Engineer: The target is a STAS domain-containing protein from Rhodanobacteraceae: MTQTEAFSLTRPEAGTLGLQGSLSFATAARALRLIEAAVAAEQPQRLDLSPLRHGDSAGLACLLAVQAEAMRKGHRLQVVHMPDGLRALAQLCEVEAFIL

The starting nanobody is: EVQLVESGGGLVQPGRSLTLSCAASGFTTDLYLAGWYRQAPGKQRELVAAIFGGATKYADSVKGRFTISRDNAKNSIYLQMNSLRPEDTALYYCALLIGYEPGLLLFLERYWGQGTQVTVSS

In silico complex, binder last:
Amino acid sequence: MTQTEAFSLTRPEAGTLGLQGSLSFATAARALRLIEAAVAAEQPQRLDLSPLRHGDSAGLACLLAVQAEAMRKGHRLQVVHMPDGLRALAQLCEVEAFIL
Amino acid sequence: EVQLVESGGGLVQPGRSLTLSCAASGFTTDLYLAGWYRQAPGKQRELVAAIFGGATKYADSVKGRFTISRDNAKNSIYLQMNSLRPEDTALYYCALLIGYEPGLLLFLERYWGQGTQVTVSS
Repeated sequence: MTQTEAFSLTRPEAGTLGLQGSLSFATAARALRLIEAAVAAEQPQRLDLSPLRHGDSAGLACLLAVQAEAMRKGHRLQVVHMPDGLRALAQLCEVEAFIL
Repeated sequence: EVQLVESGGGLVQPGRSLTLSCAASGFTTDLYLAGWYRQAPGKQRELVAAIFGGATKYADSVKGRFTISRDNAKNSIYLQMNSLRPEDTALYYCALLIGYEPGLLLFLERYWGQGTQVTVSS
């Protein structure tokens, strides 16, 4: 049996959603649904990426989709504590400005 | 297959305007980052303007003069270039970074057009 690290949300403080676990090819579709549902229900100001253990290009696409939906609804989401590896990938893909 | 076709380049005098267009096809998502890049002879390709979800980014050298926009119904991306300067002379490329649809594996892939030449000279 192959096990993959799951994705989950945390709520470390009021107004902040934490992204925990893996944000990658295996989890990104479910993660997107969870994040957008929580943003719609709770209207947080921040996404805290410090609990992420893994992220790849699928994770970047997920974050872009989250920000695009937030912008359509007039929300300002601040991404904080992006892991260094994921941030480097965002810079290489030239999407950092649209995520942070 | 994704295809990007640029148009609207040409020879213009300094201070004049041009509008570049990019017709994009071969994909079904509207989740994409669109951009215009340019490359002058002997220089590296540089980002001129990008647009995603209503947010825009511009190179410092073109802020206030260039405007990127897109028409999702036509899958078209535009660059309005005002107050053109000789240093804006370059081959201009449309580029897309196509993103993910819910329920599919996420995949970011960048696609390029063939370019359209803009020459600004007296």

All structures and binding outcomes here are computed, not measured.

True or false: the nanobody mutant F52R/G53Q/L104I would outperform the starting design.

Analyst: False, it's predicted to bind far worse. F52 lies against the target's L64, A68 and F98, a greasy patch that probably suits arginine poorly. G53 only grazes target M71, and L104 has no steady partner. The start remains the incumbent.

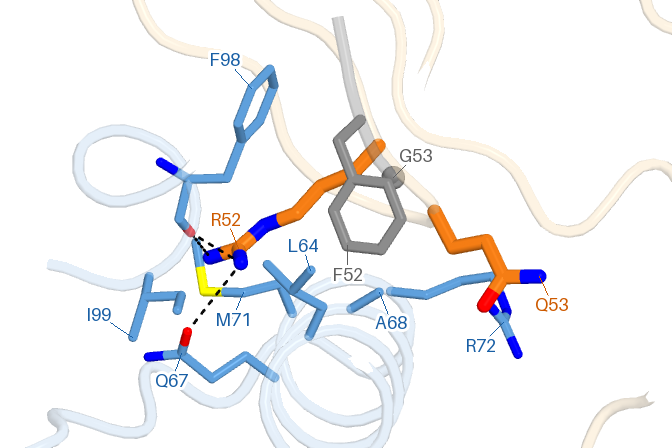
F52R and G53Q near target L64, A68, M71 and F98, with old side chains gray, new ones orange and target residues blue. Each close-up shows one of several predicted models, with close polar atoms joined by dashes; the text counts only contacts that most of the models share.

Engineer: Assume L108D and R110L go in. Is binding predicted to drop?

Analyst: Yes, sharply. L108 rests on the target's S57, L60 and A61, where burying a charge is probably costly. Leucine also cannot reproduce R110's salt bridge to target E94 or its hydrogen bond to the C93 backbone.

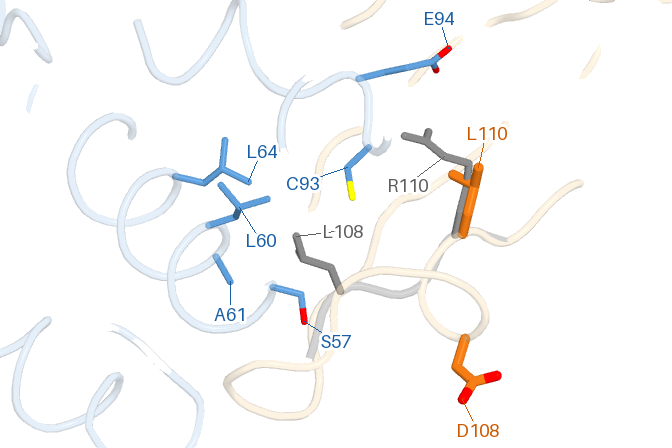
L108D and R110L overlaid on the incumbent's pose, near target L60, A61, C93 and E94.

Engineer: Does L31I/G103E do anything to binding at all?

Analyst: Yes, it weakens predicted binding. L31 touches target A65, while G103 has no stable contact. The mutant has no reliable placement on the target, so the cause is unclear.

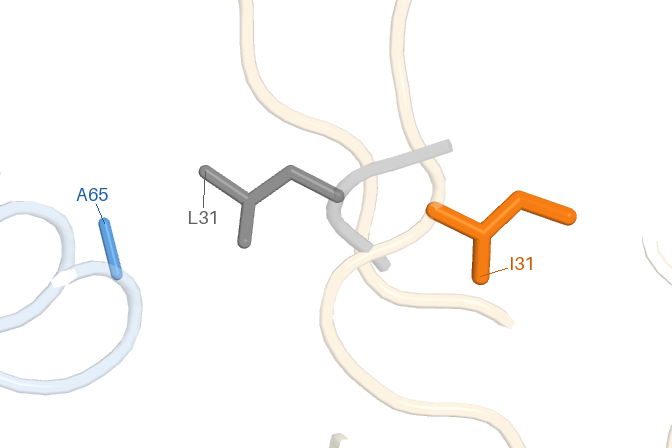
L31I overlaid on the incumbent's pose, beside target A65.

Engineer: True or false: F52A/L106Y would beat the incumbent.

Analyst: False, it's expected to fall far behind. Alanine probably leaves a gap where F52's ring meets the target's L64, A68 and F98. L106 has no steady contact here, though its mutation may contribute.

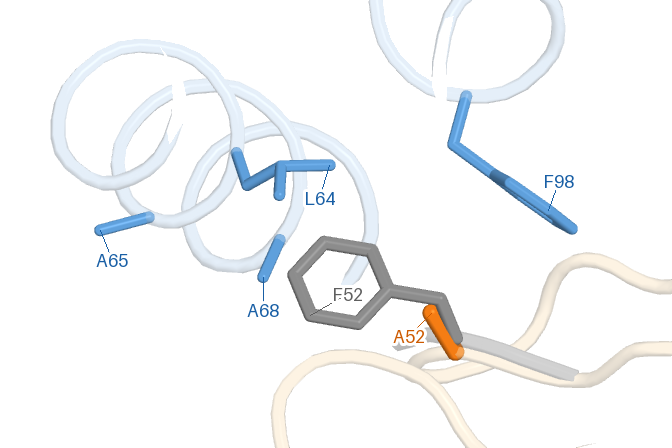
F52A overlaid on the incumbent's pose, near target L64, A68 and F98.

Engineer: Suppose F52L, Y100G and L106S are introduced. Does predicted binding fall?

Analyst: Yes, it falls. Leucine keeps position 52 hydrophobic but lacks the flat ring, and glycine removes the Y100 side chain that leans on target L32. Either loss could matter, as could L106S.

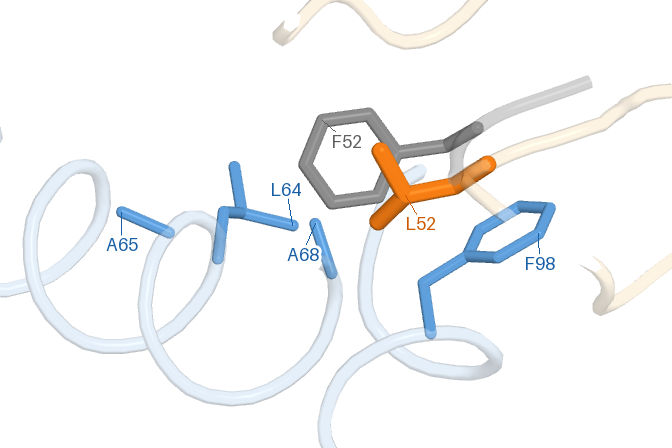
F52L near target L64, A68 and F98.

Engineer: Does L106D/L108Y change anything?

Analyst: Yes, modelled binding is much weaker. Tyrosine may be too bulky for L108's place against the target's S57, L60 and A61, and aspartate brings a charge near a largely nonpolar surface.

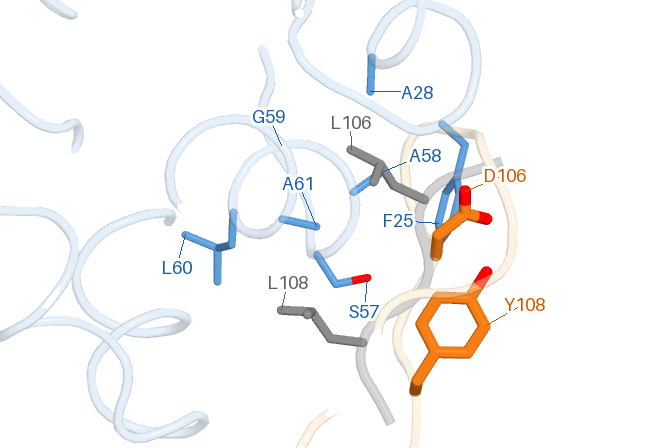
L106D and L108Y overlaid on the incumbent's pose, near target F25, S57, L60 and A61.

Engineer: True or false: L104M/L108H would bind better than the incumbent.

Analyst: False, it's predicted to underperform. L104 has no consistent partner, so the likelier cause is polar histidine replacing the leucine against target L60 and A61.

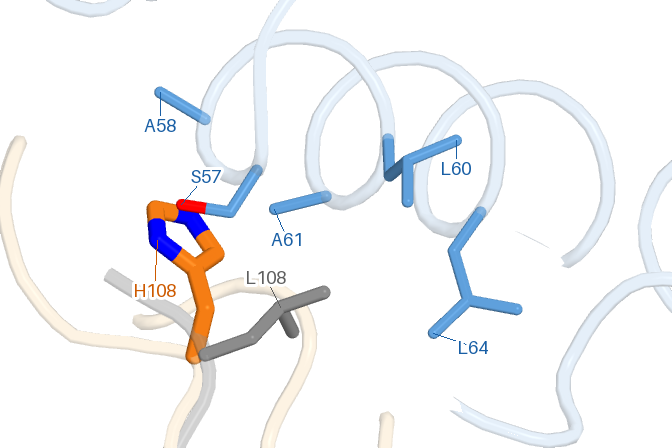
L108H near target S57, L60 and A61.

Engineer: Assume T56A, Y100K and R110S are made. Is binding expected to drop?

Analyst: Yes, steeply. T56 only brushes target F98. The larger costs are probably losing Y100's ring from target L32, and R110's polar links to target C93 and E94.

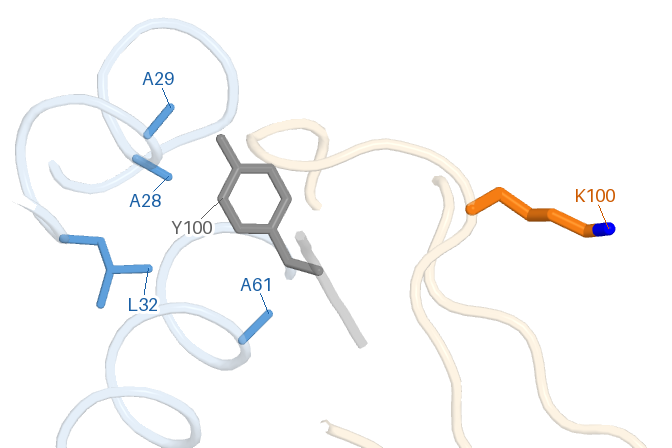
Y100K overlaid on the incumbent's pose, near target A28, A29 and L32.

Engineer: Does Y100N/L106R/L108I have any effect?

Analyst: Yes, it greatly weakens computed binding. The ring on target L32 goes, position 106 gains a charge, and isoleucine's branching may fit target L60 and A61 less well. Their effects can't be separated.

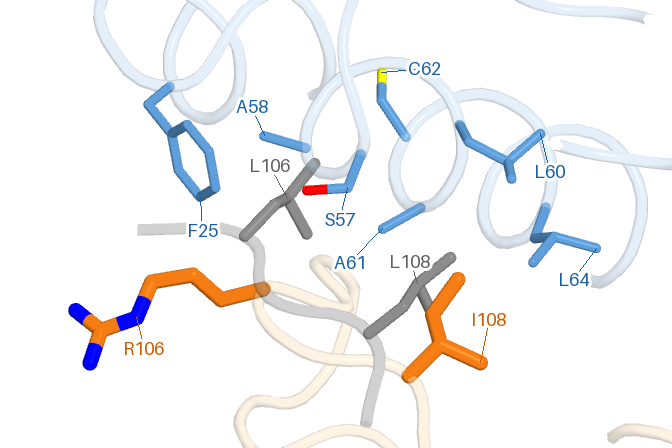
L108I and L106R near target F25, L60, A61 and C62.

Engineer: True or false: G53V/L105H would outperform the incumbent.

Analyst: True, by a wide predicted margin, and it becomes the incumbent. Where glycine grazed target M71, V53 nestles against A68 and M71, plausibly filling spare hydrophobic space. H105 meets target F25, whereas leucine had no steady contact. Elsewhere, the binder's D30 gains a salt bridge to target R72, while R110 loses its bridge to E94. Neither mutation can take sole credit.

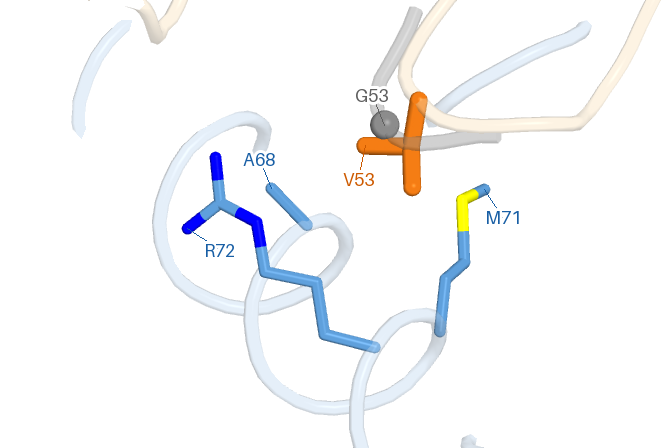
G53V near target A68, M71 and R72.

Engineer: Suppose A50V, F52M and V53I are added. Is binding predicted to drop?

Analyst: Yes, heavily. A50, F52 and V53 together cover the target's L64, A68, M71 and F98. The replacements are all hydrophobic, which suggests that shape matters here as well as greasiness.

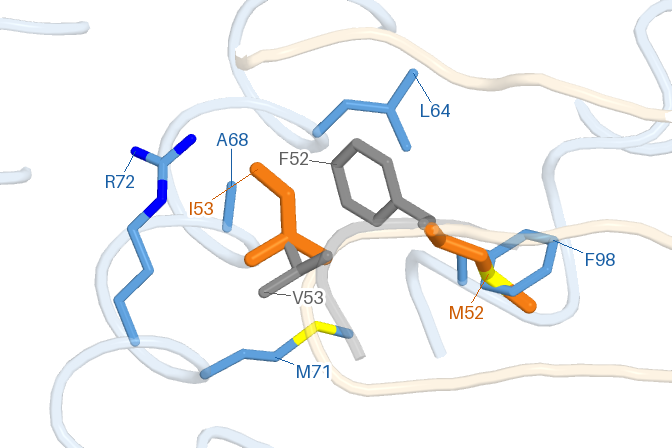
F52M and V53I overlaid on the incumbent's pose, near target L64, A68, M71 and F98.

Engineer: Does A55V/G99E do anything to binding?

Analyst: Yes, it's predicted to weaken it, despite added contacts. V55 keeps target F98 and adds M71. Unlike glycine, E99 lies against target A61, L64 and A65, hydrogen bonding to the A65 backbone. Burying its charge may cost more than those contacts return.

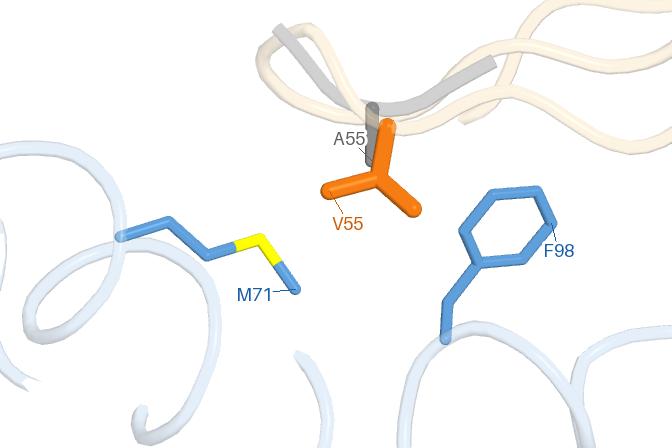
A55V near target M71 and F98.

Engineer: True or false: F52L/V53L/L106S would improve on the incumbent.

Analyst: False, predicted binding is far worse. In this incumbent, L106 sits among the target's A28, A29, L32, A61 and C62, a site that small, polar serine probably can't fill. The new leucines may also disturb the fit around target A68 and M71.

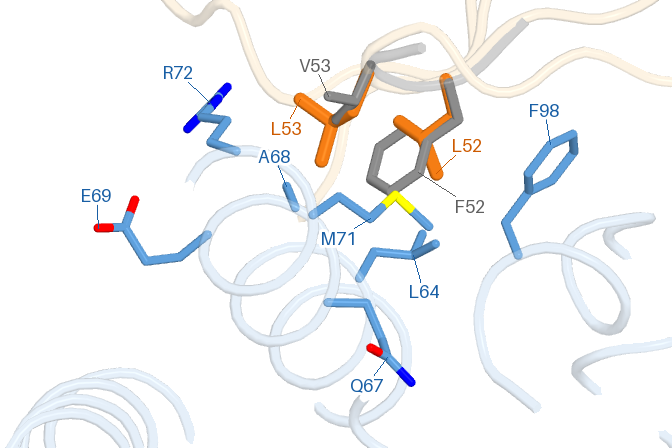
F52L and V53L overlaid on the incumbent's pose, near target A68, M71 and F98.

Engineer: Assume L33V and K57N are introduced. Is binding predicted to drop?

Analyst: No, it's predicted to rise, and both carry forward. In the incumbent, L33 touches only target F98, while V33 also reaches V95. N57 settles against target A97 and F98, which lysine only skimmed, and the binder's framework L47 now meets target E94. Shorter side chains may let this face sit closer.

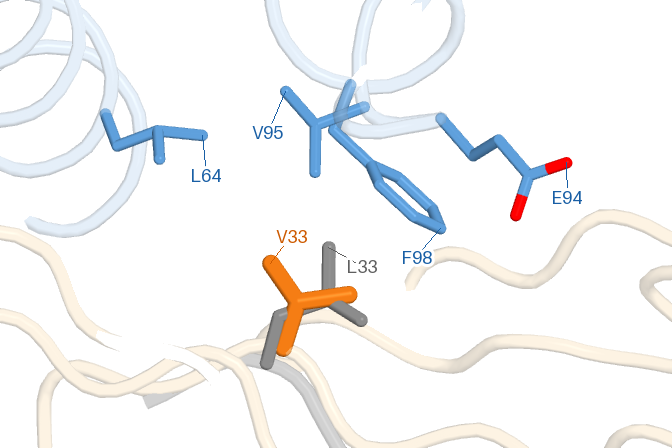
L33V near target V95 and F98.

Engineer: Does V33F/F52M make any difference?

Analyst: Yes, modelled binding weakens greatly. F33 still contacts target V95 and F98, but M52 loses target L64. The binder's L31 also comes away from target L64 and A65, and N57 from F98. The larger residue at 33 may wedge the surfaces apart, or the missing ring at 52 may loosen them.

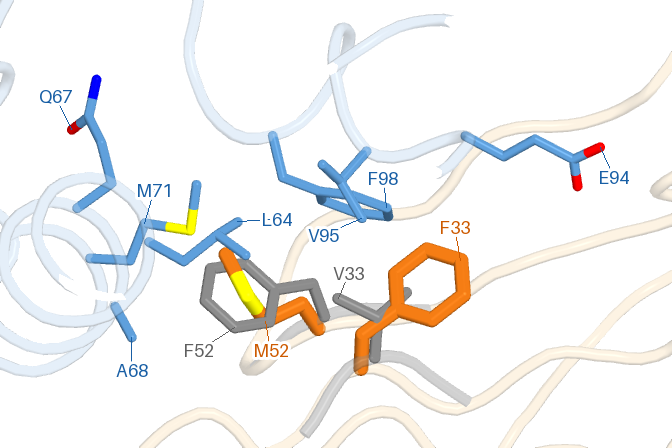
V33F and F52M near target L64, M71, V95 and F98.

Engineer: True or false: G54D/G99V/L104G would outperform the incumbent.

Analyst: True, it's predicted to bind better, and all three mutations stay. V99 rests on target A61 and L64, where glycine had no steady contact, although the binder's L31 loses L64. D54 and G104 only graze target M71 and A29, respectively. The added nonpolar contact is a plausible cause, but no mutant isolates it.

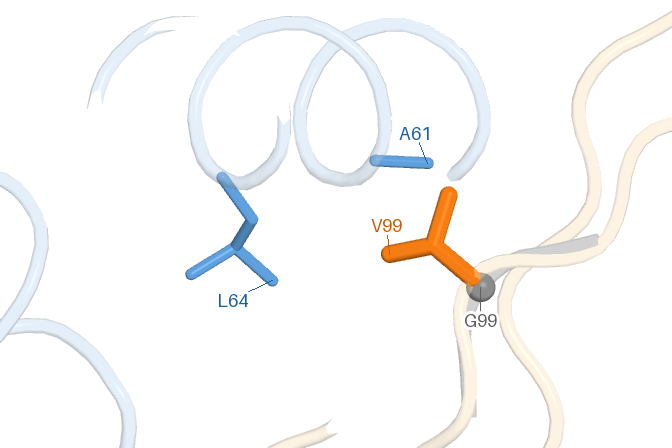
G99V near target A61 and L64.

Engineer: Which design comes out best overall?

Analyst: That mutant, predicted to bind far better than the start. It carries L33V, G53V, G54D, K57N, G99V, L104G and L105H: EVQLVESGGGLVQPGRSLTLSCAASGFTTDLYVAGWYRQAPGKQRELVAAIFVDATNYADSVKGRFTISRDNAKNSIYLQMNSLRPEDTALYYCALLIVYEPGGHLFLERYWGQGTQVTVSS

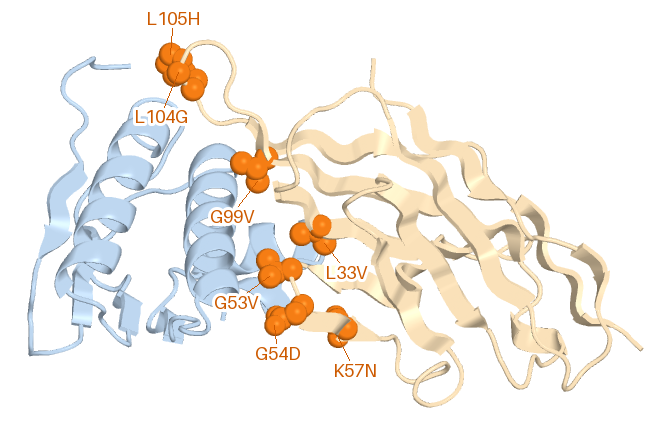
The final complex, with the target pale blue, the binder pale orange and side chains differing from the start as orange spheres.

Engineer: What does this target want from a binder?

Analyst: The predictions favor closely fitted hydrophobic side chains along its helices. That means phenylalanine at binder position 52 against target L64, A68, M71 and F98, with valine beside it at 53. In CDR3, it means valine at 99 and leucines at 106 and 108 around target A61, with H105 and F107 on target F25. Compact residues at 33, 50, 55 and 57 suit the area around target F98.

Polar residues complete the modelled interface: the binder's D30 and E101 pair with target R72 and R33, while Y37 and R110 hydrogen bond to target E94 and the C93 backbone.

The predictions disfavor replacing F52, L108, Y100 or R110, adding bulk at 33, or putting charge at 99 or 106. Because the mutations come in groups, each single-position preference remains an inference.